# Nanobody mutants against a RelE/ParE family toxin

The target was a type II toxin-antitoxin system RelE/ParE family toxin from Enterobacterales.

Target sequence: MNKPVEFAGTAVISLQDLEFFKAQFIVHAEAAKLIDSLLMRSVAAISQDPTRYRFNGILADKGIRIREWLDTENDYRCFYDDGDPASVNILLYASMKEDFEAALYRHSVIY

Starting nanobody, numbered sequentially along the chain: QVQLQESGGGLVQAGGSLRLSCAASGRSISDKPVGWYRQAPGKEREFVATINPIGARVYADSVKGRFTISRDNAKNTVYLQMNSLKPEDTAVYYCAADARPRPLLGRRPEDYGYWGQGTQVTVSS

Backbone model:
Amino acid sequence: MNKPVEFAGTAVISLQDLEFFKAQFIVHAEAAKLIDSLLMRSVAAISQDPTRYRFNGILADKGIRIREWLDTENDYRCFYDDGDPASVNILLYASMKEDFEAALYRHSVIY
Amino acid sequence: QVQLQESGGGLVQAGGSLRLSCAASGRSISDKPVGWYRQAPGKEREFVATINPIGARVYADSVKGRFTISRDNAKNTVYLQMNSLKPEDTAVYYCAADARPRPLLGRRPEDYGYWGQGTQVTVSS
């Protein structure tokens, strides 16, 4: 049975930002399909076994326990917290090519 | 075409509970994000909660921990369980569904194509 998944508001905003950014380079309908696929695949994978994916090592070195799921085919990452036994909380999506620490600070996910 | 009908509203004492229902007819809403919004007198319609087709949920900060959104696809219905109600929760509650079957969870009212007529929730102190 899959674990319930909640999105932080920051996760929703970050998906919208990624879609808008990608739409500057491809047709918006195709950007929307890519972001929808990213959402669906990440939720399916994380909800099936939230402990399967590693804690981000850079954050772990700073004492921050946030896991990441990677979409290496499309160069995205999904940050999530599995500390709550009742549900998984998806925090932020980011491009693998951007400074993820800056993105996390900018959205007040970490400080 | 989707038609939405809210029910379950009413008058309740602070600290009490209500369960709102949003029954859909015409077509299945199982492939659509469905959300709850509320509007208090003199205020703009505000986001409460949304659930997407695979069960992922977003809540407004003001209701997180007190409200639970759920769906029963066999009954083509979405629910909002409201616990620990406060006078500040007094509003007309609206159910909304996305006209397009995108999984992306919308938080703005303009993200939704179908709306119910609303059900009044009044929380007395």

Structures and binding effects alike were predicted in silico, not measured.

## 1. Arg107Gly

The starting nanobody served as the first template. Arg107Gly removed a CDR3 side chain that rested against target Val12. Should this mutation be made, the prediction was that recognition of the target would deteriorate sharply. No reliable binding arrangement emerged. Glycine probably left Val12 uncovered and made the loop more flexible.

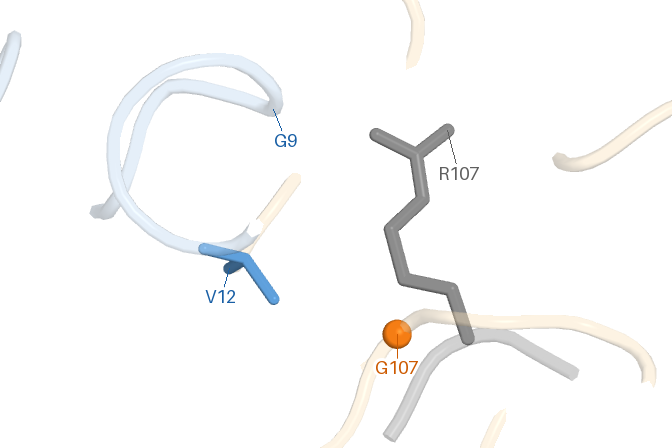
Arg107Gly near target Gly9 and Val12, with the old side chain in gray, the new residue in orange and target residues in blue. Throughout, dashed lines are the polar contacts of just the one model drawn; the text counts only contacts that most of the models share.

## 2. Ile54Lys + Arg57Met

In CDR2, Ile54 touched target Met40 and Val43, while the backbone of Arg57 hydrogen-bonded to that of target Val5 and Phe7. The binder with Ile54Lys + Arg57Met was a far weaker predicted hit than the template. It could not be placed on the target with confidence. A charge beside hydrophobic residues was a plausible cause, although neither mutation was tested alone.

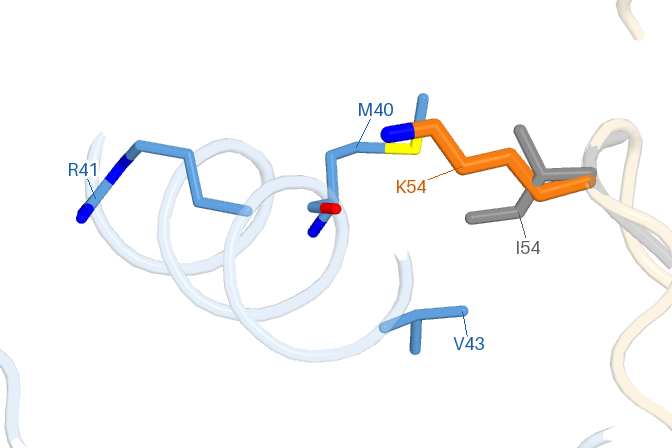
Ile54Lys laid onto the template's pose, with target Met40, Arg41 and Val43.

## 3. Arg57His

Binder Arg57 paired through its backbone with Val5 and Phe7 on a target strand. With Arg57His, the binder was predicted to hold the target more loosely than the template did. His57 kept the pairing and added contact with target Glu6, so the contacts did not explain the decline. Losing a positive charge near that glutamate may have mattered.

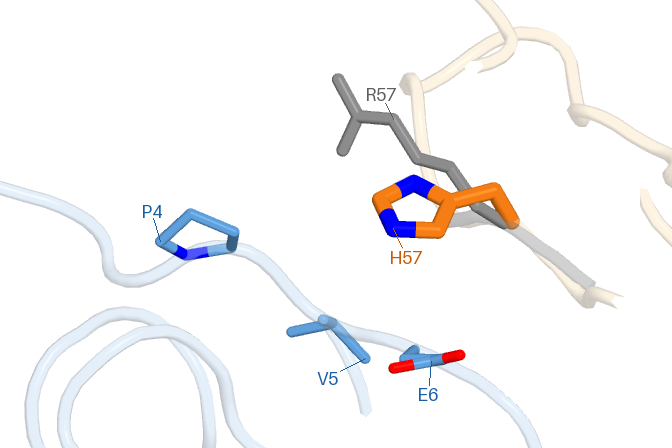
Arg57His beside target Pro4, Val5 and Glu6.

## 4. Arg102Tyr

Arg102 in CDR3 formed salt bridges with target Glu19 and Asp36 and lay against target Ala32 and Asp36. For Arg102Tyr, computed binding deteriorated greatly relative to the template. The mutant had no dependable pose. A neutral, rigid ring presumably could not replace a positive group that linked acidic side chains across the target surface.

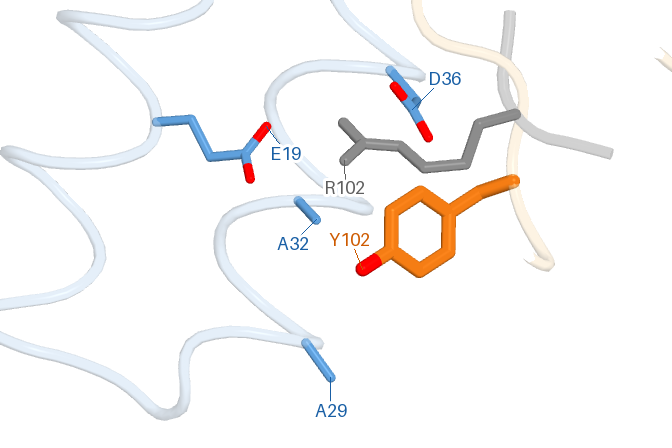
Arg102Tyr among target Glu19, Ala29, Ala32 and Asp36.

## 5. Arg102His

Arg102His put a shorter, mostly uncharged side chain in place of the same bridge to target Glu19 and Asp36. Carrying this mutation, the modelled complex appeared much less stable than with the template. Its geometry was uncertain. Histidine can donate hydrogen bonds, but it probably lacked the reach and charge that this acidic site favored.

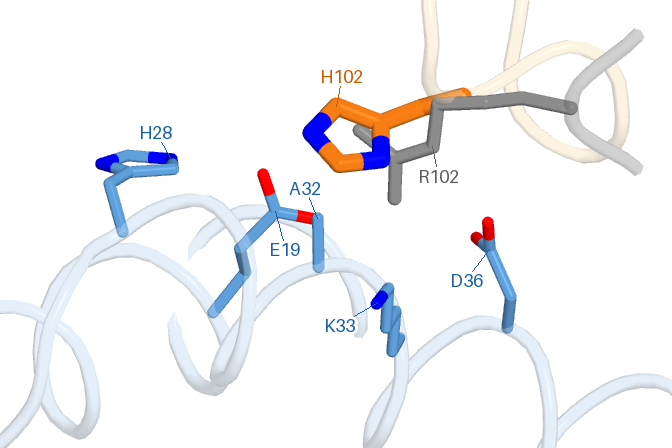
Arg102His laid onto the template's pose, with target Glu19, His28, Ala32, Lys33 and Asp36.

## 6. Ala56Ser + Arg57His

Binder Ala56 sat against target Phe7, next to the backbone pairing of binder Arg57 with target Val5 and Phe7. Should Ala56Ser + Arg57His be introduced, recognition was expected to deteriorate severely. No convincing complex was found. Arg57His alone had cost less, which suggested that a polar hydroxyl beside the phenyl ring added to the harm, at least in this combination.

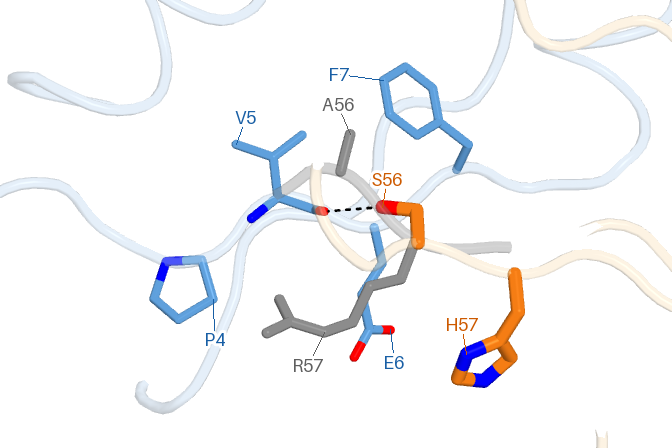
Ala56Ser + Arg57His along target Pro4, Val5, Glu6 and Phe7.

## 7. Arg107Met

Arg107Met replaced the charged CDR3 side chain on target Val12 with a flexible, nonpolar one. This binder was a stronger predicted hit than the template. Met107 touched target Gly9 as well as Val12, and binder Leu105 also gained contact with Val12. Methionine likely suited this nonpolar stretch of helix because it supplied the packing that glycine lacked without the charge of arginine. The mutant became the template.

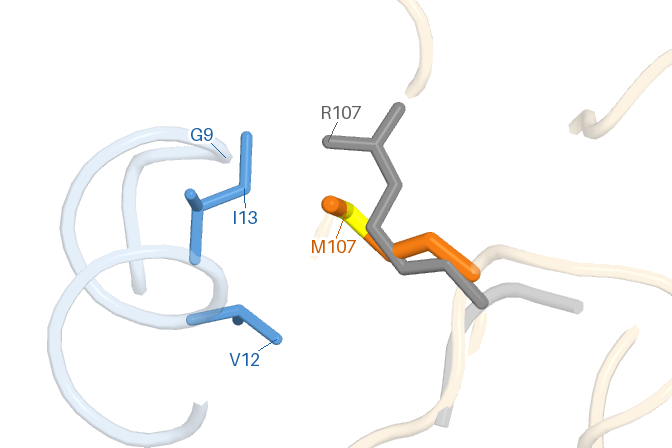
Arg107Met near target Gly9, Val12 and Ile13.

## 8. Met107Leu + Arg108Pro

Binder Met107 covered target Gly9 and Val12, whereas its CDR3 neighbor Arg108 made no lasting contact with the target. With Met107Leu + Arg108Pro, the nanobody was predicted to bind far more loosely than the template. Its position on the target was unresolved. Proline restricts the backbone and could have distorted the loop from outside the interface, but its effect could not be separated from that of leucine.

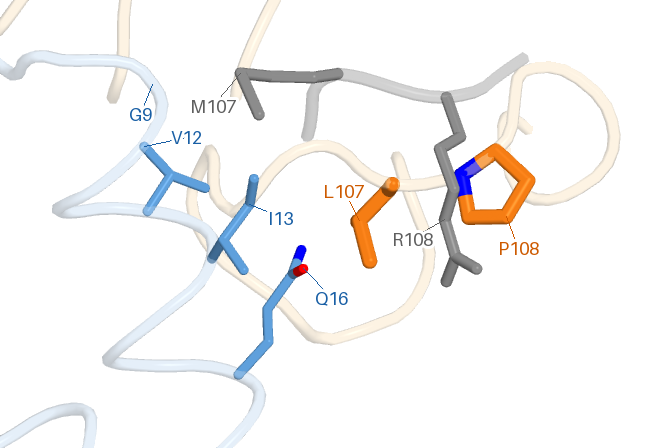
Met107Leu + Arg108Pro laid onto the template's pose, with target Gly9, Val12, Ile13 and Gln16.

## 9. Arg102Lys + Leu104Gln

In CDR3, Arg102 bridged target Glu19 and Asp36, and Leu104 leaned on target Leu15. For Arg102Lys + Leu104Gln, predicted binding fell far below that of the template. There was no trustworthy pose to inspect. Lysine kept the charge but lacked arginine's broad hydrogen-bonding group, while glutamine put a polar amide at a hydrophobic contact. Either could have contributed.

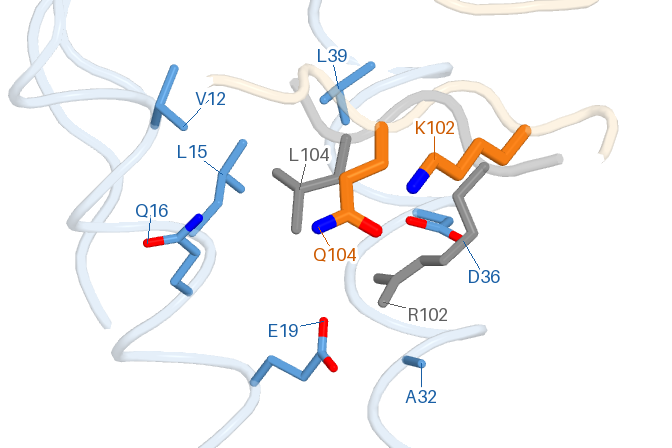
Arg102Lys + Leu104Gln with target residues including Leu15, Glu19 and Asp36.

## 10. Gly55Val

Gly55Val added a branched side chain at a CDR2 position that only grazed target Val5. Carrying it, the modelled complex appeared far less stable than with the template. Val55 reached target Phe7 and Leu39, and binder Leu104 also met Leu39, but binder Leu105 lost its hold on target Phe7 and Val12. The added bulk seemed to displace existing CDR3 packing, a cost that the new contacts did not repay.

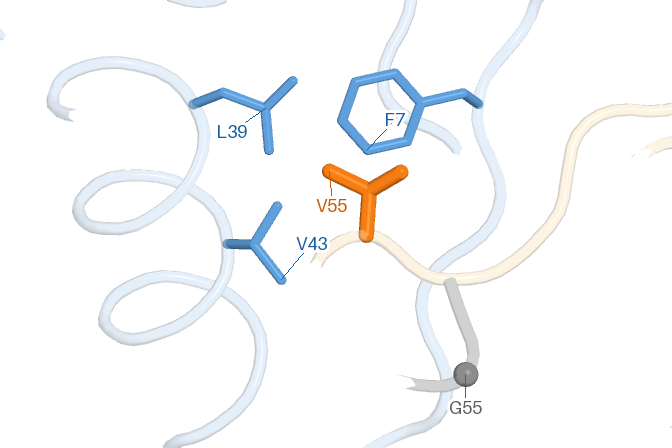
Gly55Val near target Phe7, Leu39 and Val43, with the template laid onto the mutant's pose.

## 11. Arg102Lys + Leu105Phe

Binder Arg102 paired with target Glu19 and Asp36, and binder Leu105 lay on target Phe7 and Val12. Should Arg102Lys + Leu105Phe be made, recognition was predicted to worsen greatly. Phe105 kept the leucine's partners, but Lys102 found no stable contact. Binder Leu104 shifted from target Leu15 to Leu39, and binder Met107 left target Gly9. The missing salt bridges suggested that charge alone was insufficient, although the larger ring may also have disturbed the loop.

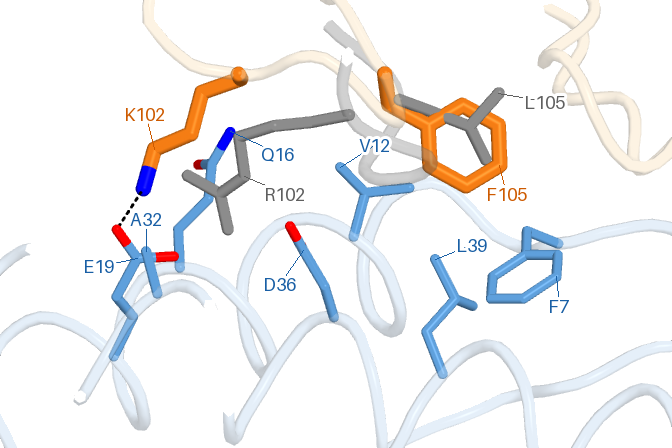
Arg102Lys + Leu105Phe with target residues including Phe7, Val12, Glu19 and Asp36.

## 12. Gly55Ser

Gly55Ser placed a small polar side chain where CDR2 brushed target Val5. The resulting binder was a predicted hit comparable to the template, which was retained. Ser55 made the same marginal contact. Taken with the valine result, this implied that the position had room for a small residue but gained nothing from a hydroxyl.

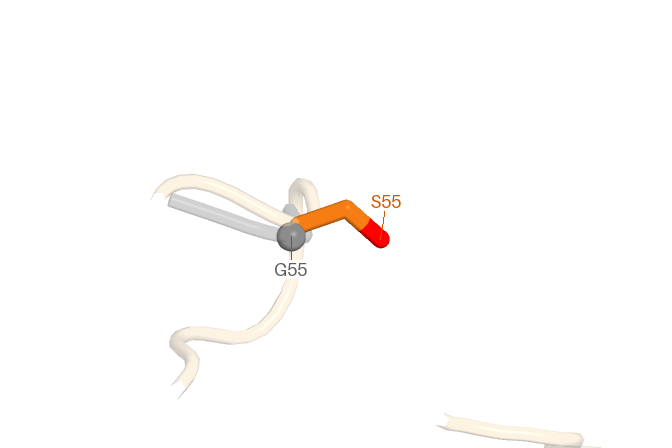
Gly55Ser, with no target residue close enough to be drawn.

## 13. Arg102His

Arg102His again replaced the binder's link to target Glu19 and Asp36, this time in the template containing Met107. The mutant was predicted to bind much more loosely. His102 hydrogen-bonded to target Glu19 and touched Glu19, Ala32 and Asp36, but formed no salt bridge. Binder Ala56 gained target Val43, while binder Pro103 and Met107 lost target Met40 and Gly9, respectively. Filling the site apparently could not substitute for pairing its charges.

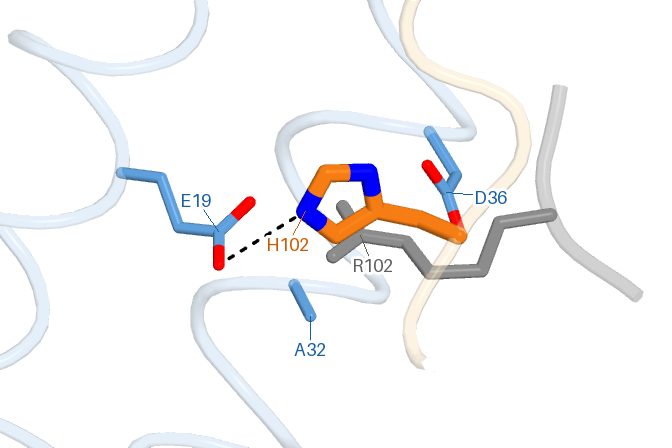
Arg102His beside target Glu19, Ala32 and Asp36.

## 14. Ile54Phe

Ile54Phe introduced an aromatic ring where CDR2 met Met40 and Val43 on a target helix. Relative to the template, computed binding deteriorated steeply. Phe54 kept contact with Met40 but lost Val43. Hydrophobicity alone seemed insufficient here, probably because a flat, rigid ring fitted the helix surface less well than an aliphatic chain.

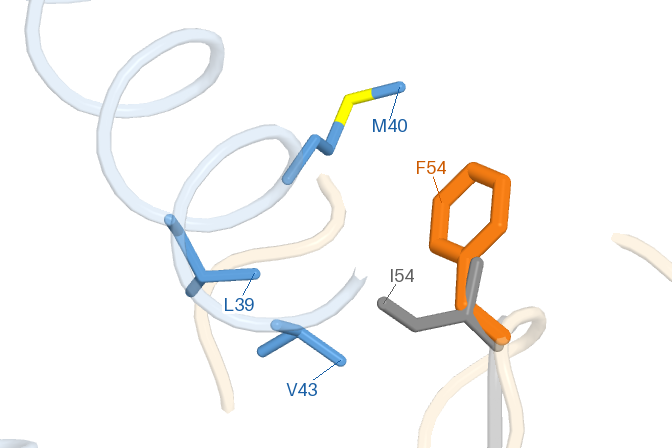
Ile54Phe near target Leu39, Met40 and Val43.

## 15. Pro103Leu

Pro103 in CDR3 rested on target Asp36 and Met40. Carrying Pro103Leu, the modelled complex appeared more stable than with the template. Leu103 kept those contacts and reached target Leu39, and the backbones of binder Leu103 and Leu104 now hydrogen-bonded to target Asp36. Binder Val58 gained target Val12 and binder Leu104 gained target Gln16, although binder Ile54 lost target Met40.

Unlike proline, leucine has a backbone NH to offer a carboxylate. That donor, together with the larger hydrophobic side chain, probably accounted for the gain. This mutant became the template.

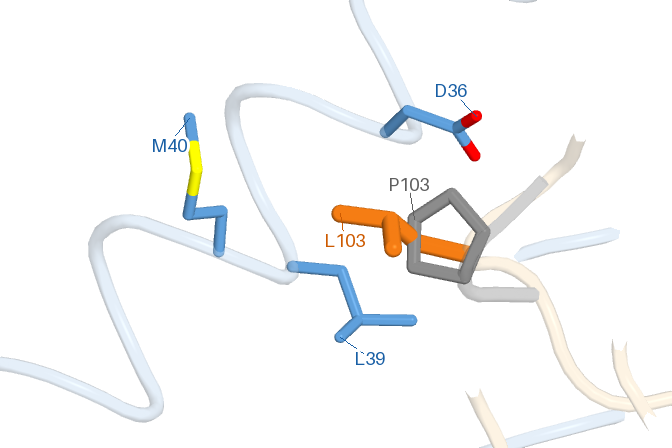
Pro103Leu against target Asp36, Leu39 and Met40.

## 16. Ile54Asp + Met107Leu

Binder Ile54 now touched target Val43, and binder Met107 still covered target Gly9 and Val12. Should Ile54Asp + Met107Leu be made, recognition was expected to deteriorate sharply. Leu107 preserved the methionine's contacts, but Asp54 only skimmed target Met40. Binder Arg57 lost its backbone bond to target Val5, and binder Val58 and Leu105 lost target Val12 and Phe7, respectively. A carboxylate on a hydrophobic patch may have unsettled CDR2, though a cost from leucine was not excluded.

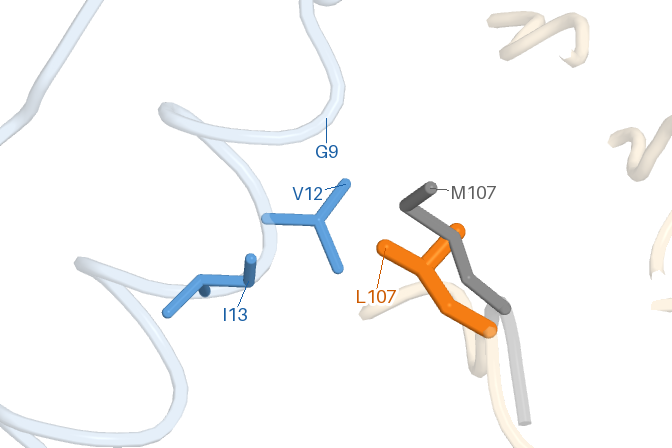
Met107Leu near target Gly9, Val12 and Ile13.

## 17. Val58Ala + Met107Arg

Val58 in CDR2 touched target Phe7 and Val12, and Met107 in CDR3 touched target Gly9 and Val12. The binder with Val58Ala + Met107Arg was predicted to be about as strong a hit as the template, which stayed in place. Ala58 kept only Phe7, while Arg107 reached the same residues as methionine. Arginine's aliphatic stem may have served adequately in the loop containing Leu103, although offsetting effects of the mutations remained possible.

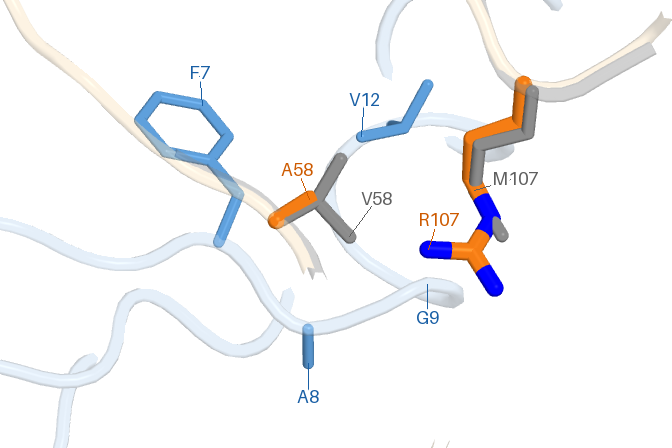
Val58Ala + Met107Arg with target Phe7, Ala8, Gly9 and Val12.

## 18. Ile54Met + Leu104Tyr

Binder Ile54 lay on target Val43. Binder Leu104 touched target Leu15 and Gln16 and bonded through its backbone to target Asp36. With Ile54Met + Leu104Tyr, the nanobody was predicted to bind more tightly, and it became the template.

Met54 spanned target Met40, Val43 and Ala44, while Tyr104 added target Val12 to the leucine's contacts. Binder Ala56 gained target Val5, binder Met107 gained target Ile13, and binder Leu105 lost target Val12. Binder Arg102 gave up packing against target Asp36 but kept its salt bridges and hydrogen-bonded to the backbone of target Ala32. Broader coverage of the helices was the likely benefit, but neither mutation could be credited alone.

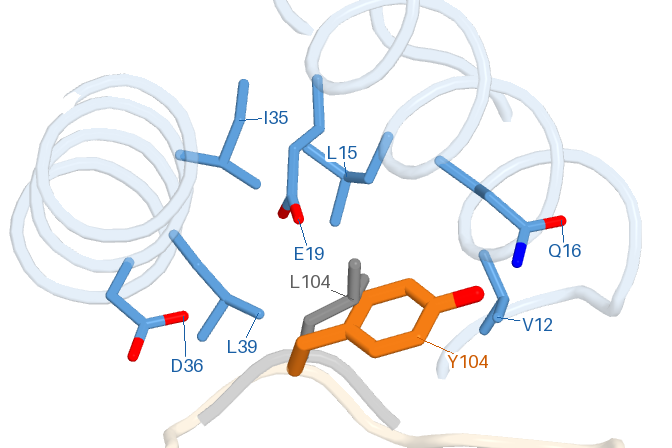
Leu104Tyr with target residues including Val12, Leu15, Gln16 and Asp36.

## 19. Leu105Lys

Leu105Lys put a charge at the CDR3 position that lay against target Phe7. Relative to the template, predicted binding deteriorated. Lys105 left Phe7 and made only a glancing contact with target Val12. Binder Tyr104 gained hydrogen bonds to target Glu19 and the Leu15 backbone, but lost target Val12 and its backbone bond to target Asp36. Binder Arg102 exchanged its bond to target Ala32 for packing against Asp36. The new polar contacts apparently did not make up for uncovering Phe7 and shifting the loop, and the mutation was not kept.

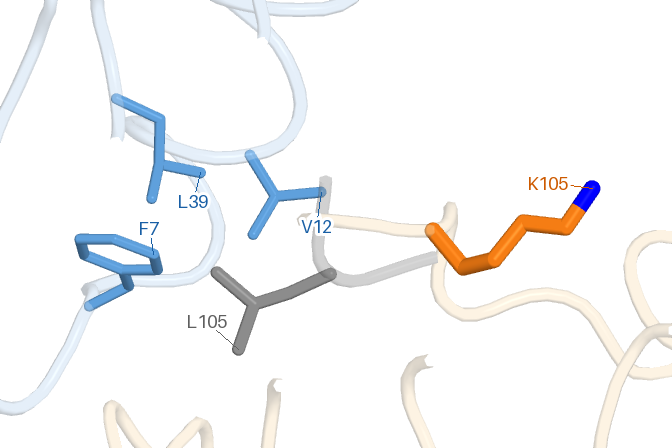
Leu105Lys near target Phe7, Val12 and Leu39.

## Final design and what the target favored

The best design carried Ile54Met + Pro103Leu + Leu104Tyr + Arg107Met. It was predicted to bind far better than the starting nanobody, and its interface was modelled with confidence.

Final sequence: QVQLQESGGGLVQAGGSLRLSCAASGRSISDKPVGWYRQAPGKEREFVATINPMGARVYADSVKGRFTISRDNAKNTVYLQMNSLKPEDTAVYYCAADARPRLYLGMRPEDYGYWGQGTQVTVSS

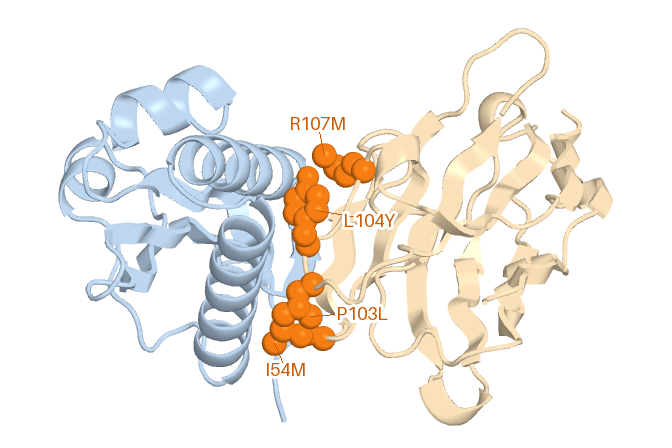
The final complex, with the target in pale blue, the binder in pale orange and side chains that differ from the start as orange spheres.

In CDR3, the predictions favored arginine at position 102 to pair with target Glu19 and Asp36. Every mutant that replaced it fared far worse, including the double mutants with lysine. They favored leucine at 103, which offered a backbone NH to target Asp36 and a nonpolar side chain to target Leu39 and Met40. Large, mostly hydrophobic residues completed the loop: tyrosine or leucine at 104 against target Leu15, leucine at 105 on target Phe7, and a long chain at 107 over target Gly9 and Val12. Methionine was preferred there at first, though arginine was tolerated in a later combination.

In CDR2, the predictions favored Arg57 pairing its backbone with the target strand at Val5 and Phe7, flanked by compact nonpolar residues at 56 and 58, with binder Tyr59 against target Glu6. Position 54 suited methionine or isoleucine facing target Met40 and Val43, and position 55 suited glycine or serine.

Single mutants also argued against phenylalanine at binder position 54, valine at 55, histidine at 57, lysine at 105 and glycine at 107. Charge at 54, polar residues at 56 or 104, and leucine at 107 with proline at 108 were disfavored less certainly, because they appeared only in double mutants.